Substitutions in a minibinder against a FlgN family protein

The target is a FlgN family protein from Dethiosulfovibrio.

Target sequence: MWSSEIVGVIERQTEAIHRVLSVVVKQREALKEGRLELLKDLLKDMDQAHQEAITAESMRIQVVNKIAESRKCSPTLNELAASGTLEESEAMLKAGKALRAAVESARSEMALLNSLVEENKALNDMLIDEWRRLGGNQSLSSLDLKG

Starting binder: MINPEQQILFYSILIQNKPVKRYLRRFEDDDDDDDDDEEELEEELEELLGEFEKFLFENFPGIDKEEIKKLFSFFSGLDDDDDDDD

A model of the two together, with the target as the first chain:
């Protein structure tokens, strides 16, 4: 059934974006708590979650394009919904609304994370500059990456 | 106090997050994504990578380009391996 296939790929992308959101939130909390080893592990989780989101989006685009071509309409959710029954339209539009909400949540949490990271980076830059002014800049070598 | 590993980690997060931010931005205005927005994000990423490279040279004077490439691989979660079959 063509409309349930549309809903299915949208829902899978929504789930992938929720996983991205989950990692973003975990990174922000780990940063607040100073848990650097956890933060390192979360970089790998973010890469995986991002890849899953890319794959889910590619699948959604492919399915939407295939069905829109078959139905001779634009590959947009509104056009596909307009070509279905009321029940099909409501299901597809509801799925689209959920996807948009997940994206907005992920974007909001990403902004908070980036702001916090930039603040911590700026403070650390100031500490490094002050230490350098005191004549300590030669103690850091490429061999001591553990701090 | 001085924690170059911590700074490397912060750069890693910001650099990794640029592609994720680009992915998420594409939904904000599906019909409003144009070349200028994508070019701006790419320029921001290039500037961040350049800033990170400058940080590494300033704080690790003996570091060379091979070591920098290893660090980029580390924070990106991808090794630049030799068996890339994709």
């Amino acid at each position: 059934m063509w409309s349930s296939e549309i809903v299915g790929v949208i829902e899978r992308q929504t789930e992938a974006i929720h996983r991205v959101l989950s990692v973003v939130v975990k990174q922000r909390e780990a940063l607040k708590e100073g848990r650097l080893e956890l933060l390192k592990d979360l970089l790998k989780d973010m890469d995986q979650a991002h890849q899953e989101a890319i794959t889910a989006e590619s699948m959604r685009i492919q399915v939407v394009n295939k069905i829109a071509e078959s139905r001779k309409c634009s590959p947009t959710l509104n056009e596909l919904a307009a070509s279905g029954t009321l029940e099909e339209s409501e299901a597809m539009l509801k799925a689209g609304k959920a996807l948009r909400a997940a994206v907005e949540s992920a974007r909001s949490e990403m902004a908070l994370l980036n702001s916090l990271v930039e603040e911590n980076k700026a403070l650390n830059d100031m500490l490094i500059d002050e230490w350098r002014r005191l004549g300590g800049n030669q103690s850091l070598s490429s061999l001591d990456l553990k701090g | 106090m001085i924690n170059p590993e911590q700074q490397i980690l912060f750069y890693s997060i910001l650099i990794q997050n640029k592609p994720v931010k680009r992915y998420l931005r594409r939904f904000e205005d599906d019909d409003d994504d144009d070349d200028d927005d994508e070019e701006e994000l790419e320029e921001e990423l290039e500037e961040l990578l350049g800033e990170f490279e400058k940080f590494l040279f300033e704080n690790f004077p003996g570091i060379d380009k091979e070591e920098i490439k290893k660090l980029f691989s580390f924070f990106s979660g991808l090794d630049d391996d030799d068996d890339d079959d994709d």

Every structure described here, and every gain, loss or lack of change, is estimated by computation rather than measured.

Mutant 1. R26K+F27L leaves predicted affinity about level, and the starting binder remains the baseline. K26 lacks the arginine's salt bridge to target E57, while L27 still packs against target E57 and V103 but loses Q13. Neither that bridge nor an aromatic ring at 27 appears essential.

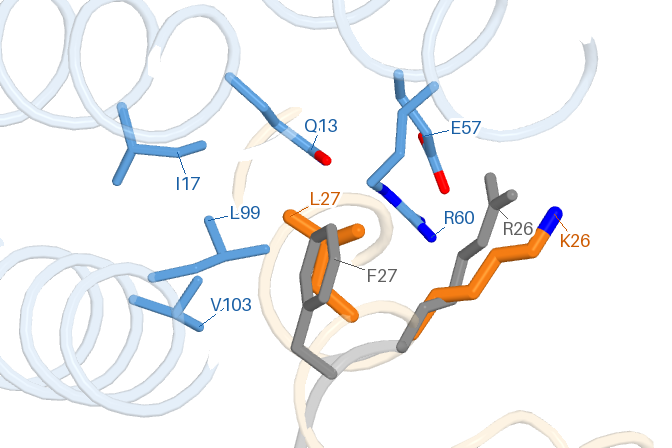
R26K and F27L near target Q13, E57 and V103, with old side chains gray, new ones orange and target residues blue. Throughout, dashed lines are the polar contacts of just the one model drawn; the text counts only contacts that most of the models share.

Mutant 2. M1N+P19I is predicted to strengthen binding and becomes the baseline. N1 only grazes target N124, and I19, like the proline before it, only grazes target H50, so the contacts explain little. Proline cannot donate a backbone hydrogen bond, and removing it may steady the binder's first helix, though neither substitution is tested alone.

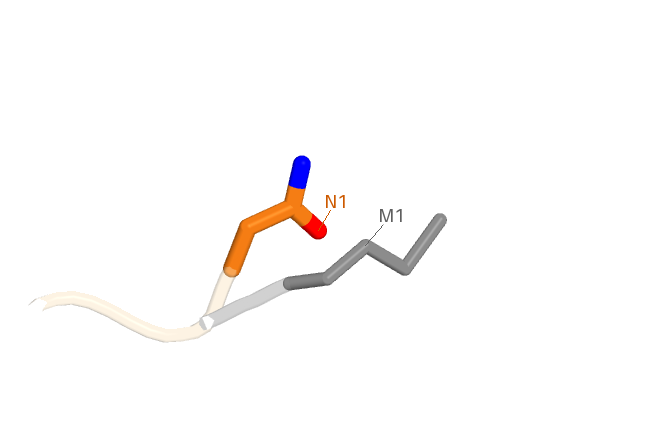
M1N, with no target residue near enough to be drawn.

Mutant 3. With I2A+Q6L+F10E+I13M, predicted affinity falls sharply. A2 keeps target I128 but loses L127 and W131, L6 cannot hydrogen-bond to target N124, and M13 trades target L113 for L31. E10 puts a charge beside target V117, where the phenylalanine ring lay. Burying that charge could be costly, but the four effects cannot be separated.

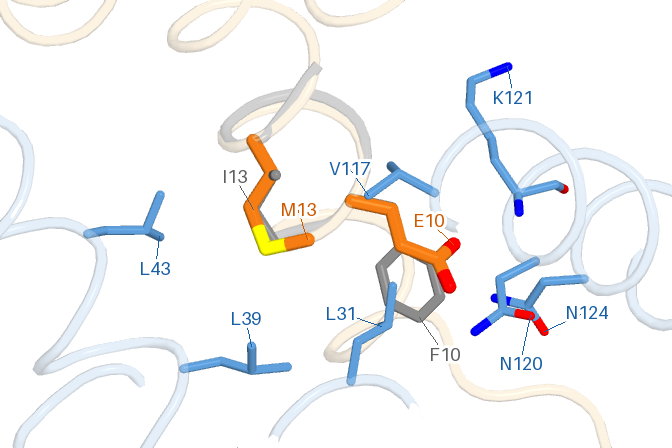
F10E and I13M among target L31, L39, L43, V117, N120 and K121.

Mutant 4. Y23N+L24K is far inferior by the score. The tyrosine covered target H50, A53 and I54 and hydrogen-bonded to Q13 and E57; the short asparagine manages only a hydrogen bond to H50. K24 keeps target V103 but loses R107, whose positive charge it shares. This end of the site probably prefers substantial nonpolar side chains.

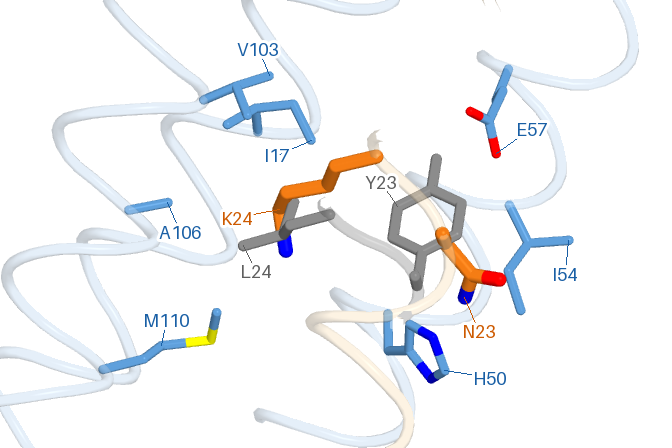
Y23N and L24K near target H50, I54, E57 and V103.

Mutant 5. I8A+V20A+Y23F+F27M is computed to be unfavorable. Binder position 8 has no steady contact in either form. F23 retains the ring's packing without its hydrogen bonds, and M27 gives up target L99 but adds I17 and E57. A20 keeps target M110 and loses M46 and H50, making underfilling there one plausible cause.

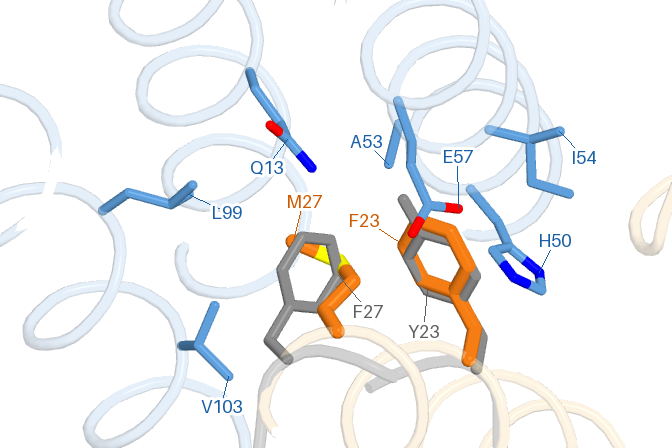
Y23F and F27M beside target Q13, H50, A53, I54, E57 and V103.

Mutant 6. L14F+R25E is predicted to weaken binding greatly. E25 removes a like-charge pairing with target R107, which would ordinarily help. However, F14 loses target N114, the binder shifts, and its Q7 loses hydrogen bonds to target K121 and D125. The rigid ring may fit poorly where leucine sat.

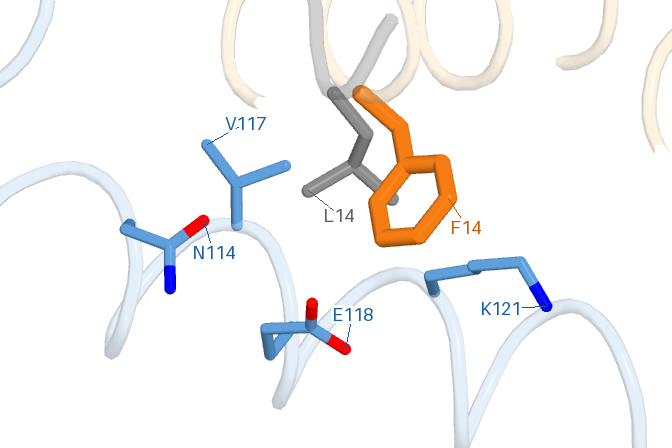
L14F against target N114, V117, E118 and K121.

Mutant 7. Predicted affinity drops steeply for Q7R+I13L+Y23W+E51Q. The glutamine at binder position 7 hydrogen-bonded to target N124, D125 and the K121 backbone; arginine exchanges this network for a D125 salt bridge and contact with I128. W23 adds target I17 but loses the bond to Q13, L13 loses target L113, and position 51 stays marginal. The broken network or the larger ring could account for the drop.

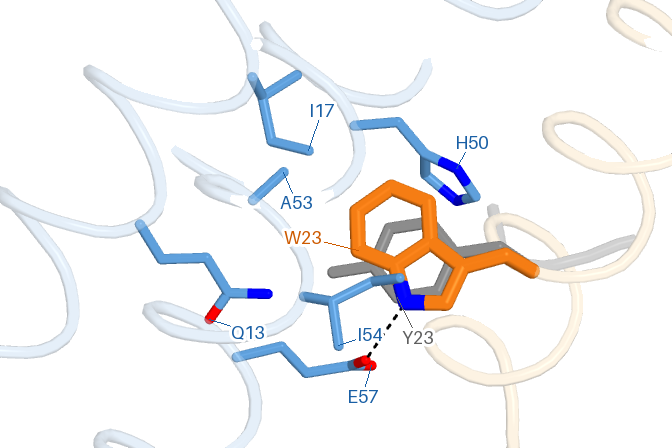
Y23W near target Q13, I17, H50, A53, I54 and E57.

Mutant 8. E51D+F55I is inferior to the baseline by the score. The original residues, on the binder's second helix, only brush target K121 and I128, and their smaller replacements make no steady contact. Binder Q7 also loses its hydrogen bonds to target K121 and N124, so these positions may support the main helix indirectly.

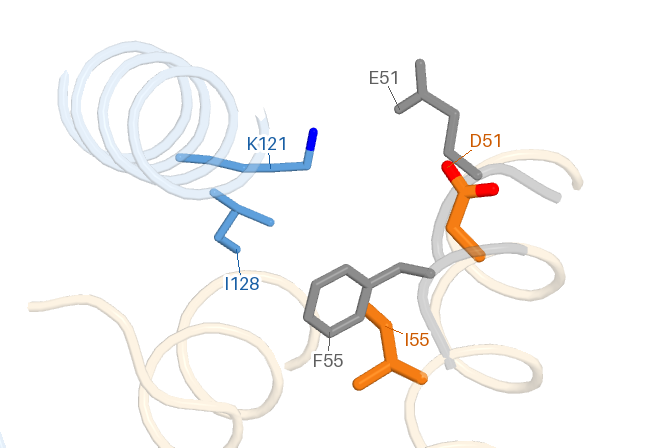
E51D and F55I with target K121 and I128.

Mutant 9. L9V+F10A is computed to be roughly neutral and is not kept. V9 loses target L43, and A10 loses target L31, V117 and N120, although binder E5 gains a salt bridge to target K40. The ring at 10 thus seems dispensable, suggesting that mutant 3 suffered from the new charge or its other substitutions.

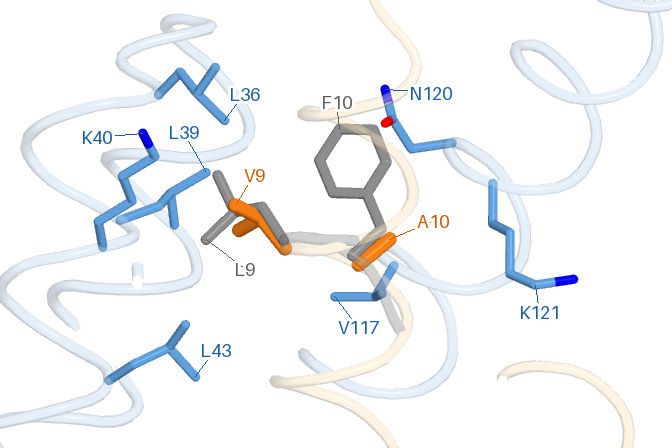
L9V and F10A near target L36, L39, L43, V117 and N120.

Mutant 10. Q6R+F27M makes little difference to predicted affinity, and the baseline stands. R6 still rests on target L36 without the hydrogen bond to N124. M27 keeps target Q13 and V103 and swaps L99 for I17. A flexible nonpolar chain again appears to be an adequate stand-in for the ring.

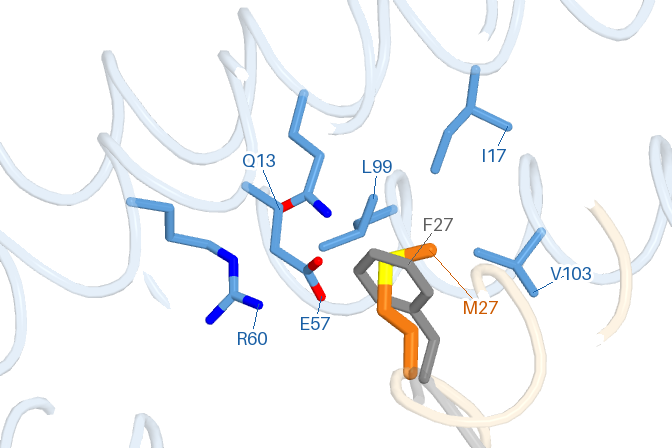
F27M near target Q13, I17, L99 and V103.

Mutant 11. N1H+Y11F+F27W+E28S lowers predicted affinity. H1 has no steady contact, and F11 lies on target K121 as the tyrosine did. The bulky W27 leaves target Q13 and V103 and reaches R60, while S28 reduces a salt bridge with target R107 to a hydrogen bond. These last two changes are the likelier causes.

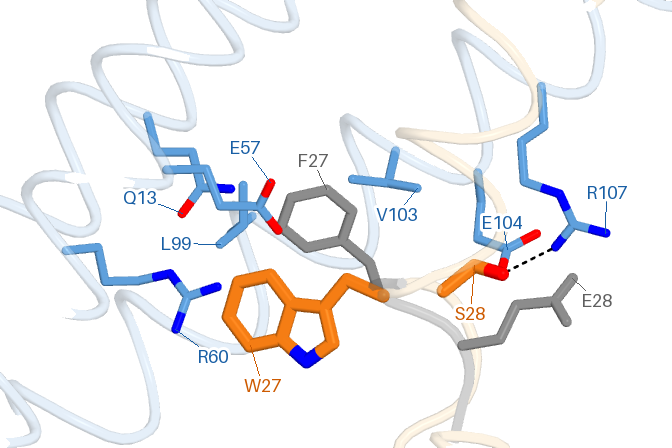
F27W and E28S near target R60, L99, V103 and R107.

Mutant 12. N3L+S12M+Y23F+F27M is superior by the score, and all four substitutions enter the baseline. Binder position 3 previously had no steady contact; as leucine it packs on target L127 and I128 and makes a backbone hydrogen bond to N124, while binder I2 leaves target I128 and W131. M12 offers target L43 a more hydrophobic partner than serine. F23 lies across target H50, A53, I54 and E57, and M27 meets target I17 and E57. That pair also appeared in the unfavorable mutant 5, so N3L and S12M may supply the gain, though neither is isolated.

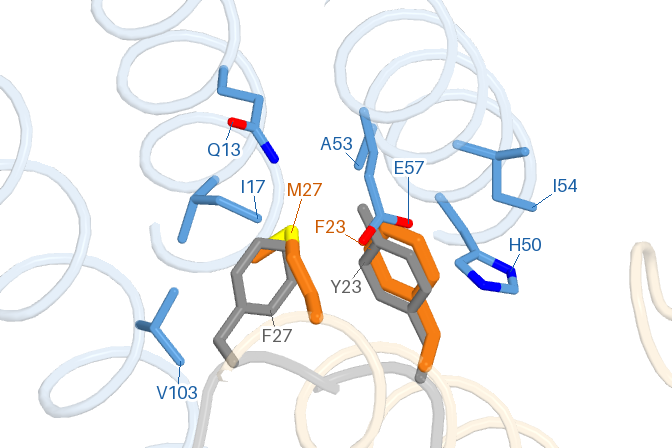
Y23F and F27M with target I17, H50, A53, I54 and E57.

Mutant 13. M12L+Q16L+V20Y+S76Q is predicted to weaken binding. L12 keeps target L43, but L16 loses the hydrogen bond to that residue's backbone, and Q76 loses the serine's bonds to target D47 and Q51. Y20 reaches target A53 but loses M46, and binder F23 comes off target H50. Lost polar anchors and crowding may both contribute.

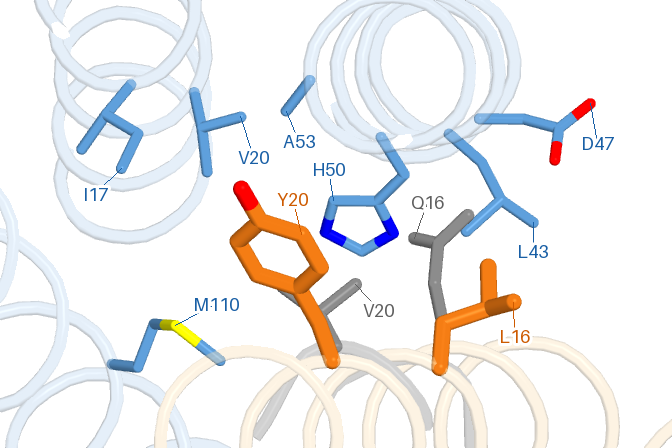
Q16L and V20Y near target L43, D47, H50, A53 and M110.

Mutant 14. I2A+E5A+L14V+V20T is computed to be unfavorable. Binder positions 2 and 5 make no steady contact before or after. V14 holds only target V117, losing N114, E118 and K121, while T20 trades packing on target H50 for a hydrogen bond. Shorter reach at 14 and added polarity at 20 are reasonable suspects.

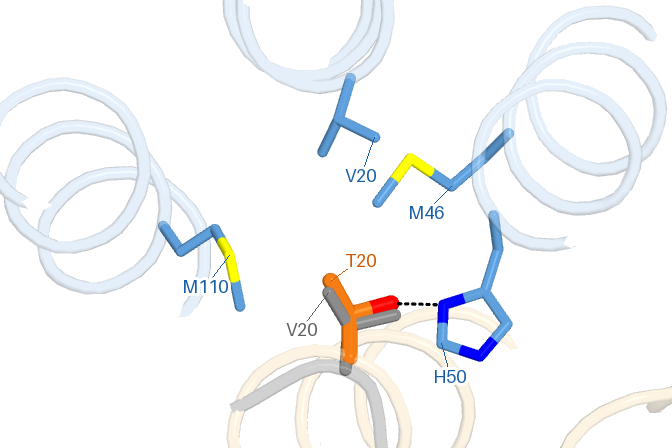
Binder V20T beside target M46, H50 and M110.

Mutant 15. Predicted affinity falls with L14G+Q16M+E58D+F74H. G14 has almost no contact left, and glycine tends to destabilize helices. M16 packs on target L43, M46 and D47 but lacks the backbone hydrogen bond. H74 gives up target L43 and K44, and position 58 remains peripheral. Several losses probably add together.

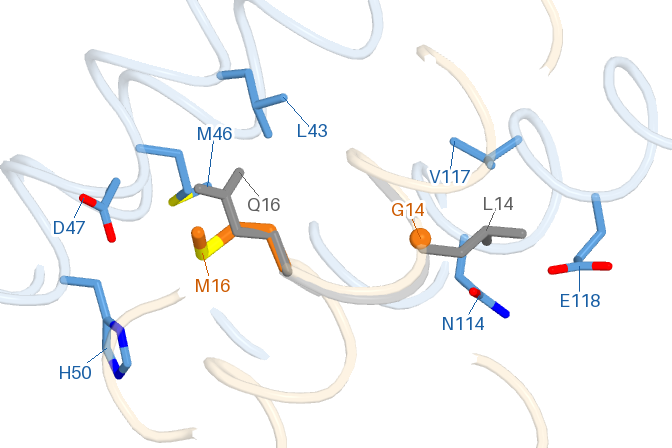
L14G and Q16M near target L43, M46, D47, N114, V117 and E118.

Mutant 16. Q6V+F74E is strongly unfavorable in the calculation. The binder adopts a different pose: position 6 moves from target L36 to Q13 and E57, and position 74 leaves target L43 and K44 for a salt bridge with R107. Replacing a ring with a charge beside target L43 may disfavor the original arrangement, although Q6V could share responsibility.

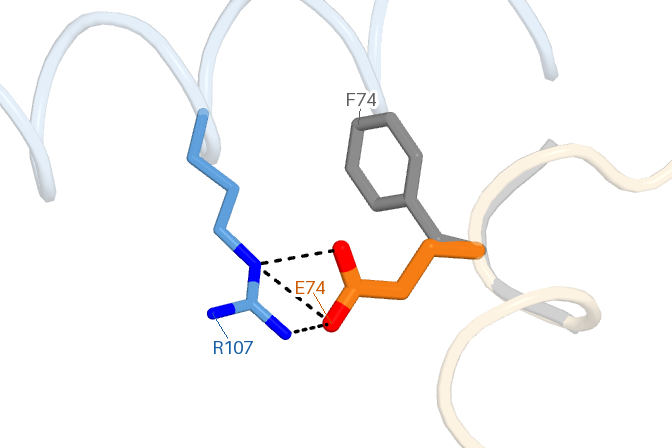
F74E and target R107, with the old binder laid onto the new pose.

Mutant 17. Q6K+I13L leaves predicted binding essentially unchanged and is not adopted. K6 keeps target L36 and adds N124, while L13 keeps target L39 and L43 and exchanges L113 for V117. This tolerance suggests that I13L was not the main problem in mutant 7.

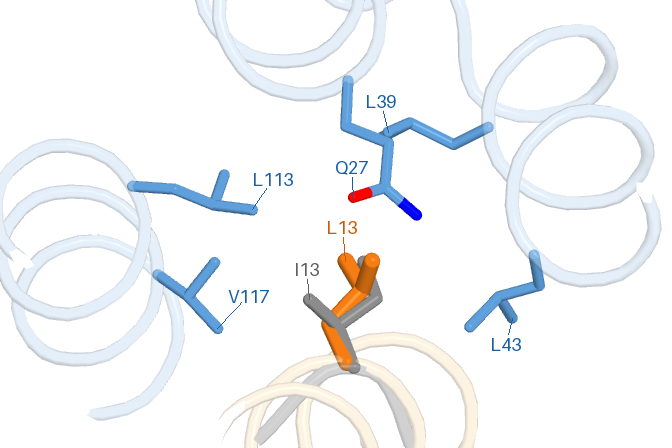
I13L among target L39, L43, L113 and V117.

The best design is mutant 12, which carries M1N+N3L+S12M+P19I+Y23F+F27M and is far superior to the starting binder by the score, with a confidently predicted interface.

Final binder: NILPEQQILFYMILIQNKIVKRFLRRMEDDDDDDDDDEEELEEELEELLGEFEKFLFENFPGIDKEEIKKLFSFFSGLDDDDDDDD

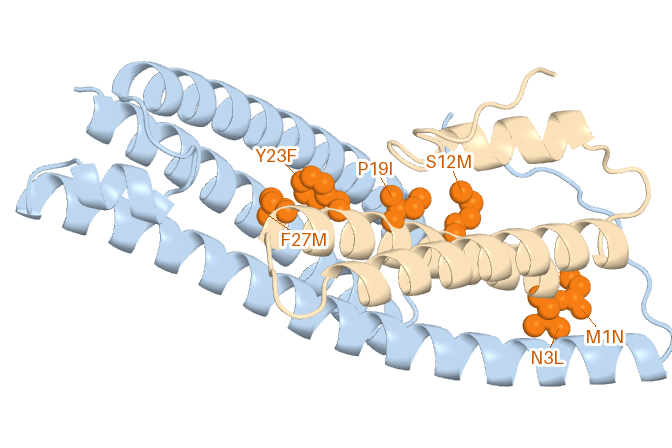
The final complex, with the target pale blue, the binder pale orange and side chains that differ from the start as orange spheres.

The predictions favor a binder that lays one long, proline-free helix along the target's helices, though the evidence comes from combined substitutions. Its nonpolar contacts come from leucine at 3 on target L127 and I128, methionine at 12 and isoleucine or leucine at 13 on target L43, leucine at 14 on target V117, and valine at 20 among target M46, H50 and M110. Farther along, they favor phenylalanine or tyrosine at 23 over target H50 and I54, leucine at 24 on target V103, and a moderately sized hydrophobe at 27. Binder F55 and F74 add support from the other helices.

The polar anchors worth keeping are binder Q7 with target K121, N124 and D125, binder Q16 with the target L43 backbone, binder E28 with target R107, and binder S76 with target D47 and Q51. Position 6 accepts long polar chains, and 9 and 10 tolerate shrinking. The predictions argue against new charges at 7, 10, 24 or 74, tryptophan at 23 or 27, a small polar residue at 23, and either enlarging or trimming positions 14 and 20.